# Redesigning an antibody against an AraC family regulator

The target is an AraC family transcriptional regulator from Escherichia coli, possibly a single domain of it.

Target sequence: MFMSDSCLRKQLSKENLTFKKIMLDIKMKHASLFLRTTDKNIDEISCLVGFNSTSYFIKVFKEYYNTTPKKYNGIYSITQSTLP

The binding site is a mostly helical surface with adjoining loops, mixing charged and hydrophobic side chains. The binder is an antibody Fv.

Starting design: VH: EVQLEQSGAELMKPGASVKISCKATGYILRSYFMEWIKQRPGHSLEWIGEIDPRFGDTYYNEKVKGKVTFTADASSNTAYMQLSSLTSEDSAVYYCARSGYYDDYWGQGTTLTVSS VL: DIELTQSPATLSVTPGDSVSLSCRASQSSDLASHWYQQKSHESPRLLIKYLFMLMSGIPSRFSGSGSGTDFTLSINSVETEDFGVYFCQQSDHNTWTFGGGTKLDIK

Modelled complex:
């Protein structure tokens, strides 16, 4: 059974997209955990969750959580009491 | 549905100031950063800066420092960009935008024309 | 600040052709390029975020790829609705940078 070259490339591309999305979710979950449960600085956290650049980590975190890593615990405390 | 509705076109003279509004519907303005983008005719998109409306923190592109001020009004769910000391180089379409990891929303644009 | 260089400035094709639009960043990014489409008199529309993530409602003929500082938007079998200007965009730190754009033109 042969998949065409085009079909095989599409299948691998779909799986890669799913994998990267899952990895982002895991990275962001771990970043949140480090921020809530440790006193690690943001440079350490970005490295531990697998970002090559702290600046880019901050941007991705901000888009994912709608706040910056620096502000996160302040927002987290307010959010727990008032929800979204 | 999320919508960003911007104020209408402006015709201004050099040296004046103008305030462009961006009204958010379908979400609470203060829960998200707001981006502002400039596009002069025949030119690329230029990021002006952003505001965190929850805390009022603002970040401006170095190129527009001193030209632009962002504000937000929670009661009207509206963000504002004020441009001062207008010149012909400020003639452009200005956009507000909200970008999240999985979504991206843009206003319809506000055309600013600065002429004598 | 990141600088983004797009090439070519204009790309003329016929409907049904497959094309690739190029973007080069001054700085490496591991989740990097986003791609916008802008048609005449319209707001920019986000097509692809973080290199490969196709936004909801964007046709599957659009795809993103790249590595290091070189990024590509590919359109398989261009349709007439695809003509317009395409911008690459990156965010690093708290700033946004757009490329100069590539105009996708008929013929």
């Amino acid at each position: 059974m042969f998949m065409s070259d085009s079909c095989l490339r599409k299948q691998l591309s779909k799986e890669n997209l799913t994998f990267k999305k899952i990895m982002l979710d895991i990275k962001m979950k771990h970043a949140s955990l480090f921020l809530r449960t440790t006193d690690k600085n943001i440079d350490e956290i970005s490295c531990l969750v697998g970002f090559n650049s702290t600046s880019y980590f901050i941007k991705v975190f901000k888009e994912y959580y709608n706040t910056t890593p620096k502000k996160y615990n302040g927002i987290y405390s307010i959010t727990q009491s008032t929800l979204p | 549905e999320v919508q960003l509705e911007q104020s209408g076109a402006e015709l201004m003279k050099p040296g004046a100031s103008v305030k462009i509004s961006c009204k958010a519907t379908g979400y609470i303005l203060r829960s998200y950063f707001m981006e502002w983008i400039k596009q002069r005719p025949g030119h690329s998109l230029e990021w002006i800066g952003e505001i965190d409306p929850r805390f009022g923190d603002t970040y401006y592109n170095e190129k527009v420092k001193g030209k632009v001020t962002f504000t937000a009004d929670a009661s009207s769910n509206t963000a504002y960009m004020q441009l001062s000391s207008l010149t012909s180089e400020d003639s452009a379409v200005y956009y507000c935008a909200r970008s999240g990891y999985y979504d991206d929303y843009w206003g319809q644009g506000t055309t600013l024309t600065v002429s004598s | 600040d990141i600088e983004l260089t797009q090439s070519p400035a204009t790309l003329s094709v016929t409907p049904g052709d497959s094309v690739s639009l190029s973007c080069r960043a001054s700085q490496s990014s591991d989740l990097a390029s986003h791609w916008y489409q802008q048609k005449s008199h319209e707001s920019p529309r986000l097509l692809i975020k973080y290199l490969f993530m196709l936004m909801s409602g964007i046709p599957s003929r659009f795809s993103g790829s790249g590595s290091g500082t070189d990024f590509t938007l590919s359109i398989n079998s261009v349709e007439t609705e695809d003509f317009g200007v395409y911008f690459c965009q990156q965010s690093d730190h708290n700033t946004w940078t757009f490329g100069g754009g590539t105009k996708l033109d008929i013929k």

Numbering runs sequentially along each chain. Binder residues are labelled heavy or light; all others belong to the target. Every structure and outcome here is computed, not measured. Each trial is compared with the parent sequence, the best design so far, and its changes carry forward only if predicted to improve binding.

## Light L31R

Is binding lost with light L31R?

Prediction: Yes, binding declines. Light L31, in CDR-L1, rests against Y56 and hydrogen-bonds to it through the backbone. The arginine variant has no reliable pose, but its positive charge may be unwelcome near K20.

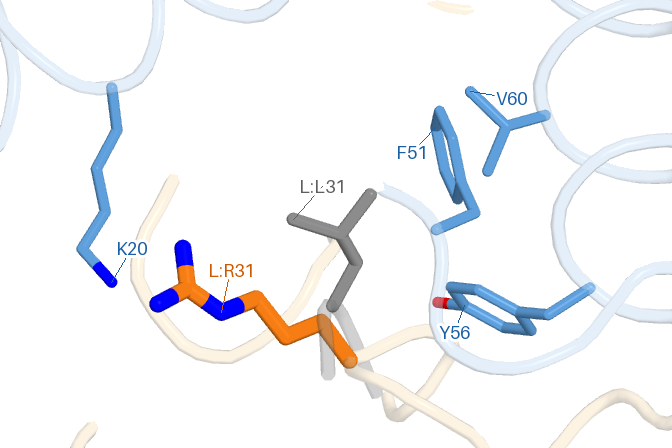
Light L31R overlaid on the earlier pose near K20 and Y56, with the old side chain gray, the new orange and target residues blue. The close-ups each come from a single predicted structure, whose polar contacts are dashed; the text goes by what most predictions agree on, which may be fewer bonds.

## Heavy Y32W/R54M, light L31F

Should we worry that these changes might wreck binding?

Prediction: Yes, binding worsens. In the parent sequence, heavy Y32 lies against N66, heavy R54 against I75 and light L31 against Y56. The variant cannot be placed with confidence, so the cause stays unclear.

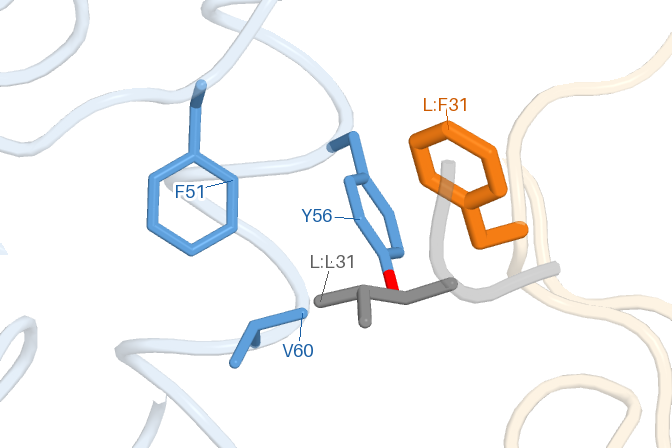
Light L31F near F51, Y56 and V60.

## Heavy Y101F, light L31D

Does this variant bind more tightly than the parent sequence?

Prediction: Yes, it binds more tightly, and both changes carry forward. Heavy F101, in CDR-H3, keeps tyrosine's contacts with L24, E63 and Y64, including the backbone hydrogen bond to E63, and adds V60. Shedding the hydroxyl plausibly suits this hydrophobic patch. Light D31 loses leucine's backbone bond but still touches Y56, now joined by light D30. Neither change can claim the gain alone.

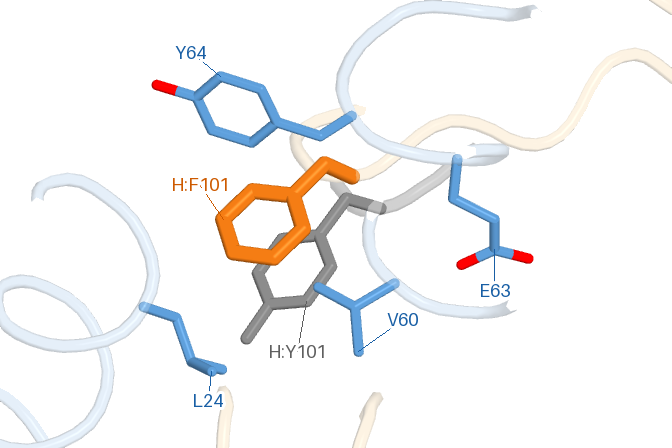
Heavy Y101F among L24, V60, E63 and Y64.

## Light S56N/D92L/W96Y

Can light S56N/D92L/W96Y be regarded as beneficial?

Prediction: Yes, it is beneficial, and all three changes stay. In CDR-L3, light D92 only grazes K59, whereas leucine settles against S55 and Y56. Light Y96 hydrogen-bonds to K59, where tryptophan has no lasting contact. Light N56 merely brushes K21, and light D31 gains a salt bridge with K20. The added packing and polar pairing may both contribute.

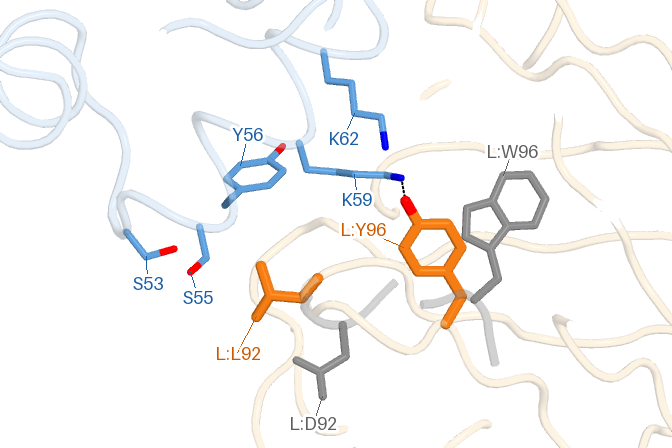
Light D92L/W96Y near S55, Y56 and K59.

## Heavy Y27G/Y102H, light D30G/Y50F

Do these changes tend to improve or spoil binding?

Prediction: They spoil it badly. No dependable pose emerges. Three hydrogen bonds of the parent sequence are at stake: heavy Y102 to D25, light D30 to S53 and light Y50 to E63. Heavy Y27 has no regular target contact, though two new glycines could loosen the loops.

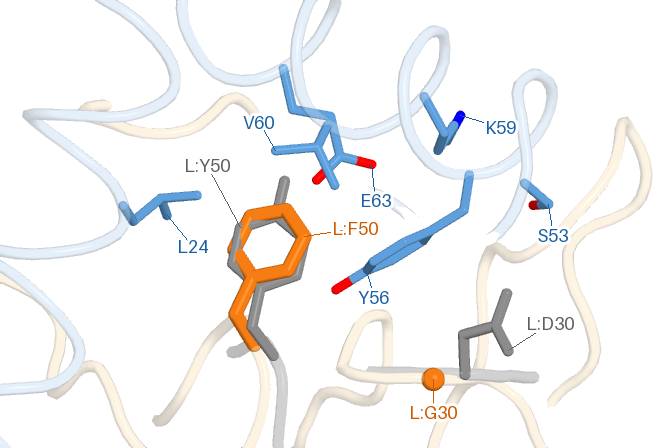
Light Y50F/D30G near S53, Y56, V60 and E63.

## Heavy R54Y

Does heavy R54Y undermine what the parent sequence does well?

Prediction: Yes, it undermines binding. Arginine and tyrosine both lean on I75 from CDR-H2, so the contacts do not explain the loss.

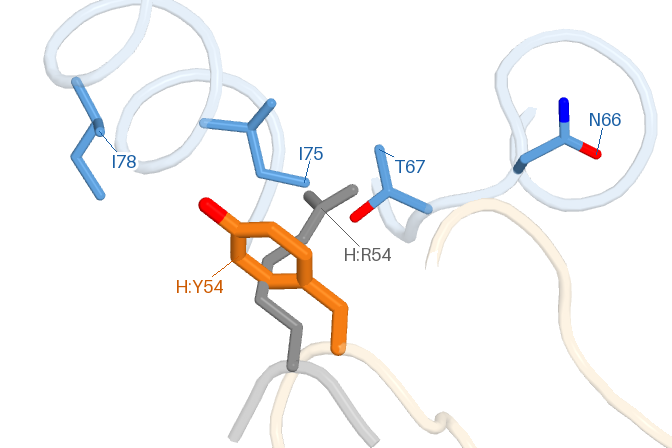
Heavy R54Y near I75 and I78.

## Heavy S99V/Y102H, light D31E

Is binding lost with these changes?

Prediction: Yes, it declines. Heavy H102 only skims K21 and D25, losing tyrosine's packing and hydrogen bond. Light E31 trades the K20 salt bridge for a hydrogen bond to Y56, while heavy V99, like serine, hardly reaches E63. Either lost pairing could matter.

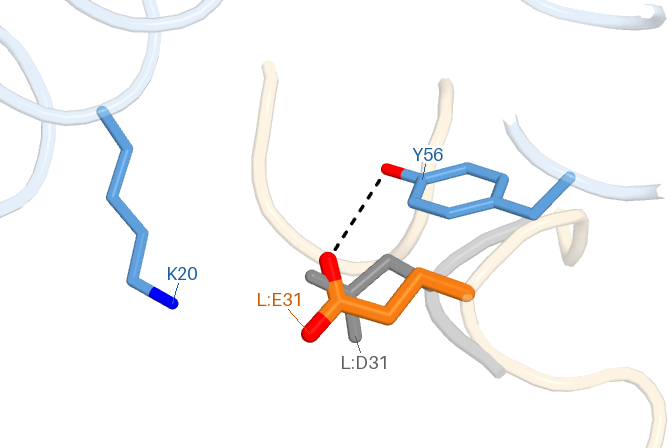
Light D31E near K20 and Y56.

## Heavy Y32R/F55W, light D30S/D31E

Is there reason to fear for binding here?

Prediction: Yes, it worsens sharply. The changes disturb heavy Y32 on N66, heavy F55 on K71 and I75, and both light aspartates beside Y56. Without a trustworthy pose, no culprit can be singled out.

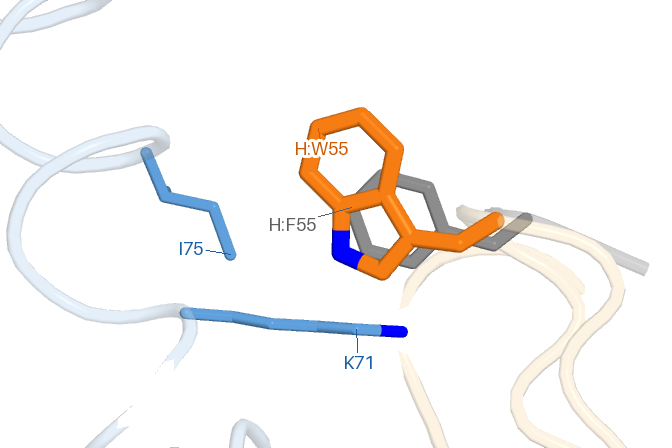
Heavy F55W near K71 and I75.

## Light Y50E/N56Q/S91R/L92I

Does this variant hold the target more tightly?

Prediction: No, binding is far weaker. The pose is uncertain, but charge offers a possible reason: light E50 puts an acid where tyrosine bonds to E63, and light R91 puts a base near K59. The changes at light 56 and 92 are chemically milder.

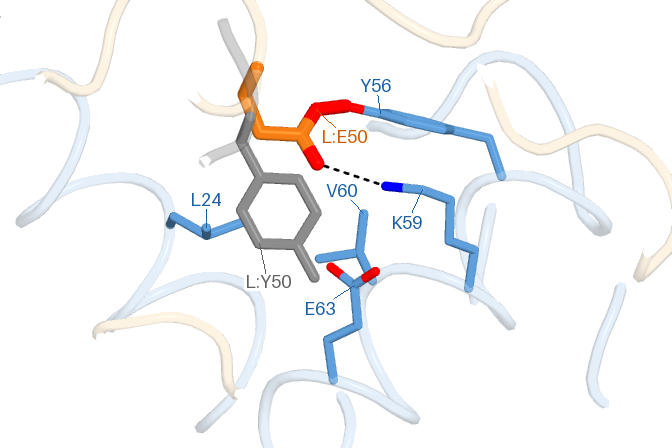
Light Y50E near Y56, K59, V60 and E63.

## Heavy S31D/F33Y/G100T, light T95P

Can this combination be regarded as beneficial?

Prediction: Yes, it is beneficial, and all four changes carry forward. Heavy Y33, in CDR-H1, keeps phenylalanine's packing on K62 and N66 and adds a hydrogen bond to K71. Heavy D31 and heavy T100 only graze the target, and light P95 makes no stable contact. Elsewhere, heavy Y59 bonds to K71 and light S91 to K59, while light D31 loses its K20 salt bridge. Better pairing of K71 is a plausible, untested explanation.

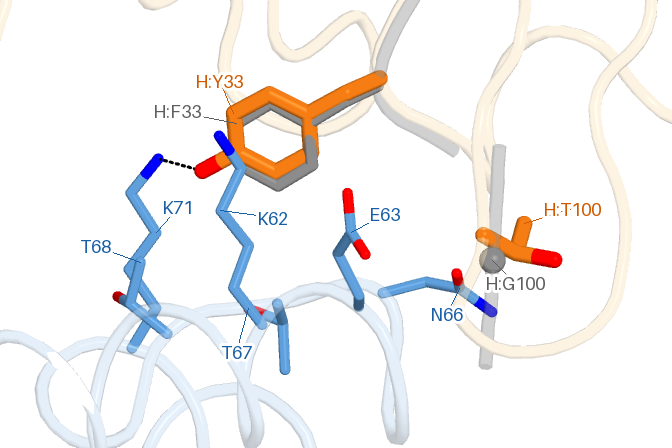
Heavy F33Y/G100T near K62, E63, N66 and K71.

## Heavy Y102F, light D30F/L92D

Would these changes improve binding or spoil it?

Prediction: They spoil it severely. Heavy F102 exchanges the D25 hydrogen bond for packing on Y64. Light F30 touches S53 without aspartate's hydrogen bond, and light D92 bonds to S55, but both leave Y56. Light A32 also loses Y56, and light S91 its bonds to K59. Uncovering the Y56 ring may be costly.

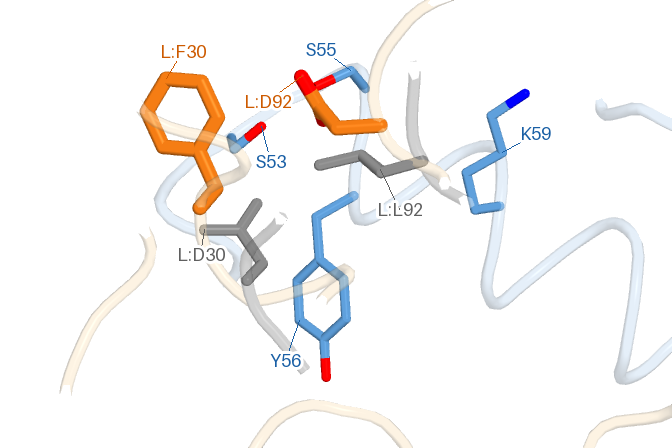
Light L92D/D30F near S53, S55, Y56 and K59.

## Light Y50M

Does light Y50M undermine the parent sequence's grip?

Prediction: No, it keeps pace, though tyrosine stays for lack of a gain. In CDR-L2, methionine packs against V60 and E63, giving up the Y56 contact and the hydrogen bond to E63; light Y96 also loses a bond to K62. A sizeable hydrophobic side chain seems sufficient here.

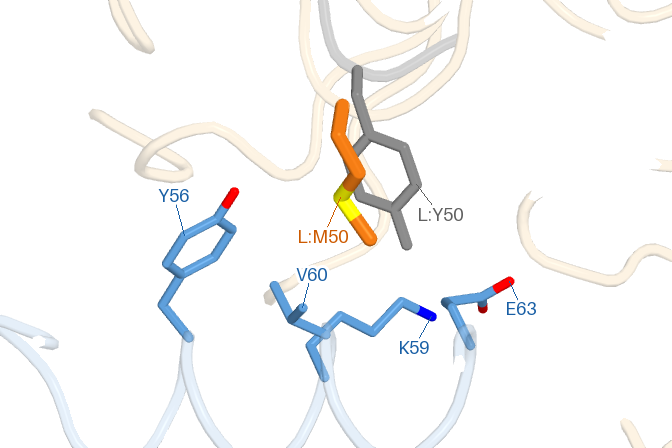
Light Y50M near Y56, V60 and E63.

## Heavy D31G, light K49R

Is binding lost with this pair?

Prediction: Yes, it falls steeply. Light R49, in the framework, retains lysine's salt bridge with E63, and heavy G31 still brushes N66. However, heavy F101 loses its backbone bond to E63 and light S91 its bonds to K59, despite added packing by light Y50. Either change might shift the neighbouring loops.

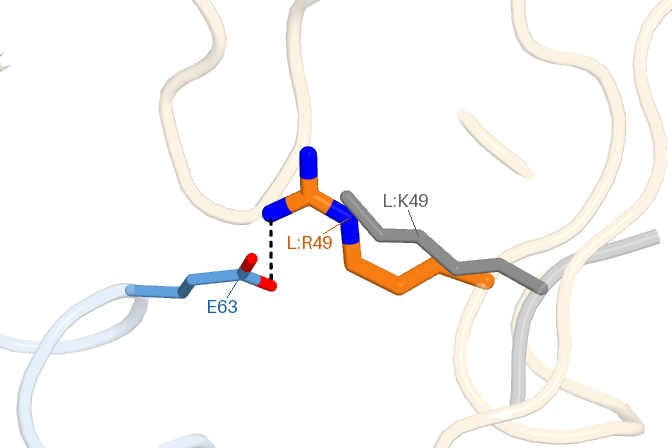
Light K49R beside E63.

## Heavy Y33P/T58K, light D31E

Should we worry about what these changes do to binding?

Prediction: Yes, it becomes much worse. Heavy P33 scarcely reaches K62 and N66, and K71 loses its bonds with heavy Y33, heavy D52 and heavy Y59. Heavy F101's backbone bond goes too. Heavy K58 makes no lasting contact, while light E31 adds a bond to Y56. Proline, lacking tyrosine's reach and hydroxyl, is the likeliest suspect.

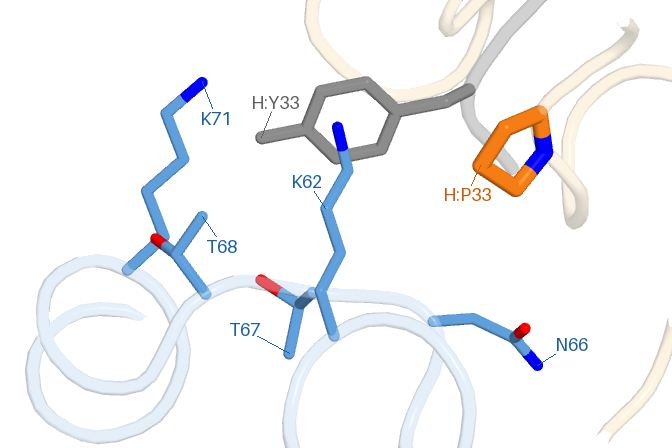
Heavy Y33P near K62, N66 and K71.

## Heavy S99Y

Does the heavy S99Y variant bind more tightly?

Prediction: No, binding is weaker. Serine grazes E63, and tyrosine only grazes N66 instead. Heavy F101 loses its backbone bond to E63, light M53 its contact with K21 and light S91 a bond to K59. Extra bulk may displace CDR-H3, consistent with valine also appearing in a weaker variant.

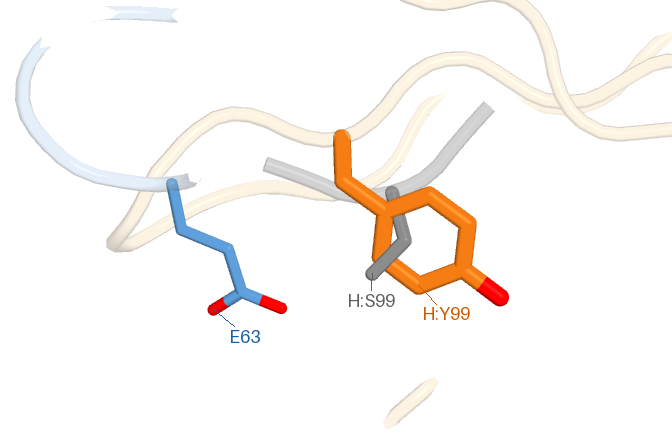
Heavy S99Y near E63.

## Heavy Y102F

Can heavy Y102F be regarded as beneficial on its own?

Prediction: Yes, it is beneficial, and it is kept. The ring gives up its hydrogen bond to D25 and lies against Y64, while light S91 loses one bond to K59. Aromatic packing apparently outweighs those bonds. This suggests that light D30F/L92D drove the earlier loss involving this change.

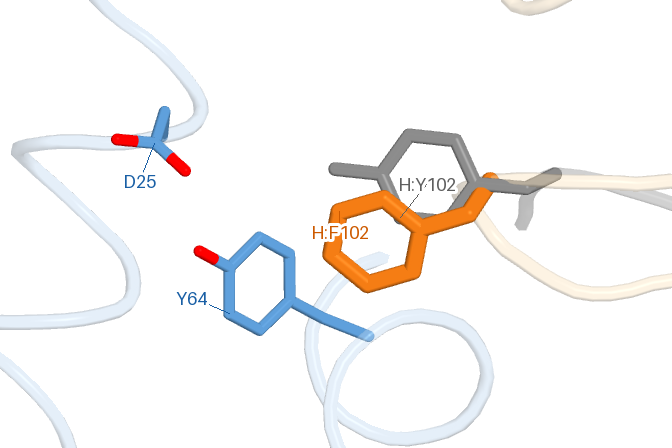
Heavy Y102F near D25 and Y64.

## Light D31G/Y96W

Does light D31G/Y96W tend to improve or spoil binding?

Prediction: It spoils it considerably. Light G31 all but leaves Y56, and light W96 loses tyrosine's hydrogen bond to K59. Packing also lapses between heavy F101 and Y64, light F52 and K20, and light M53 and K21. Either change could unsettle the wider fit.

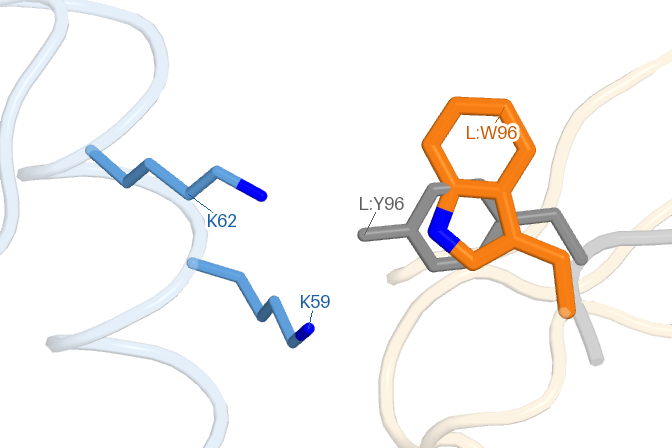
Light Y96W near K59 and K62.

## Heavy D31S/D52P/F102W, light L92I

Do these changes undermine the parent sequence's binding?

Prediction: Yes, they undermine it greatly. Heavy P52 forfeits aspartate's salt bridge with K71, which also loses heavy Y33, heavy F55 and heavy D57. Heavy W102 rests on K21 instead of Y64. Heavy S31 and light I92 keep their predecessors' contacts, so suspicion falls on the other two.

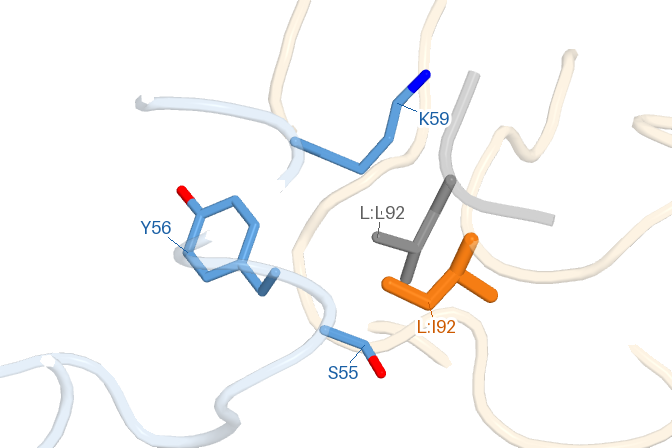
Light L92I near S55, Y56 and K59.

## The best design

The best design carries heavy S31D/F33Y/G100T/Y101F/Y102F and light L31D/S56N/D92L/T95P/W96Y. It is predicted to bind far better than the start, with moderate confidence in the modelled interface.

Final design: VH: EVQLEQSGAELMKPGASVKISCKATGYILRDYYMEWIKQRPGHSLEWIGEIDPRFGDTYYNEKVKGKVTFTADASSNTAYMQLSSLTSEDSAVYYCARSTFFDDYWGQGTTLTVSS VL: DIELTQSPATLSVTPGDSVSLSCRASQSSDDASHWYQQKSHESPRLLIKYLFMLMNGIPSRFSGSGSGTDFTLSINSVETEDFGVYFCQQSLHNPYTFGGGTKLDIK

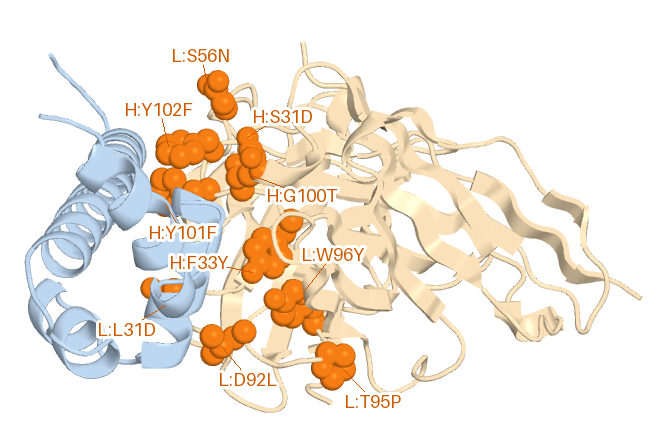
The final complex, with the target pale blue, the binder pale orange and side chains that differ from the start as orange spheres.

## What this target wants

The predictions favor phenylalanine at heavy 101 and 102, covering the hydrophobic patch of L24, V60 and Y64. They also favor keeping Y56 surrounded by light D30, D31, A32 and L92, with tyrosine or methionine at light 50 against V60.

Around these patches, the favored design gives charged target residues polar partners. K71 pairs with heavy D52, D57 and Y33, while heavy F55 and R54 cover I75. K62 pairs with heavy E50, K59 with light Y96 and the light S91 backbone, and E63 with light K49 and the heavy F101 backbone.

Single changes argue against arginine at light 31 and tyrosine at heavy 54 or 99. Less certainly, since the evidence comes from combinations, the predictions disfavor proline at heavy 33 or 52, glycine at light 30 or 31, and charges placed beside like charges on the target.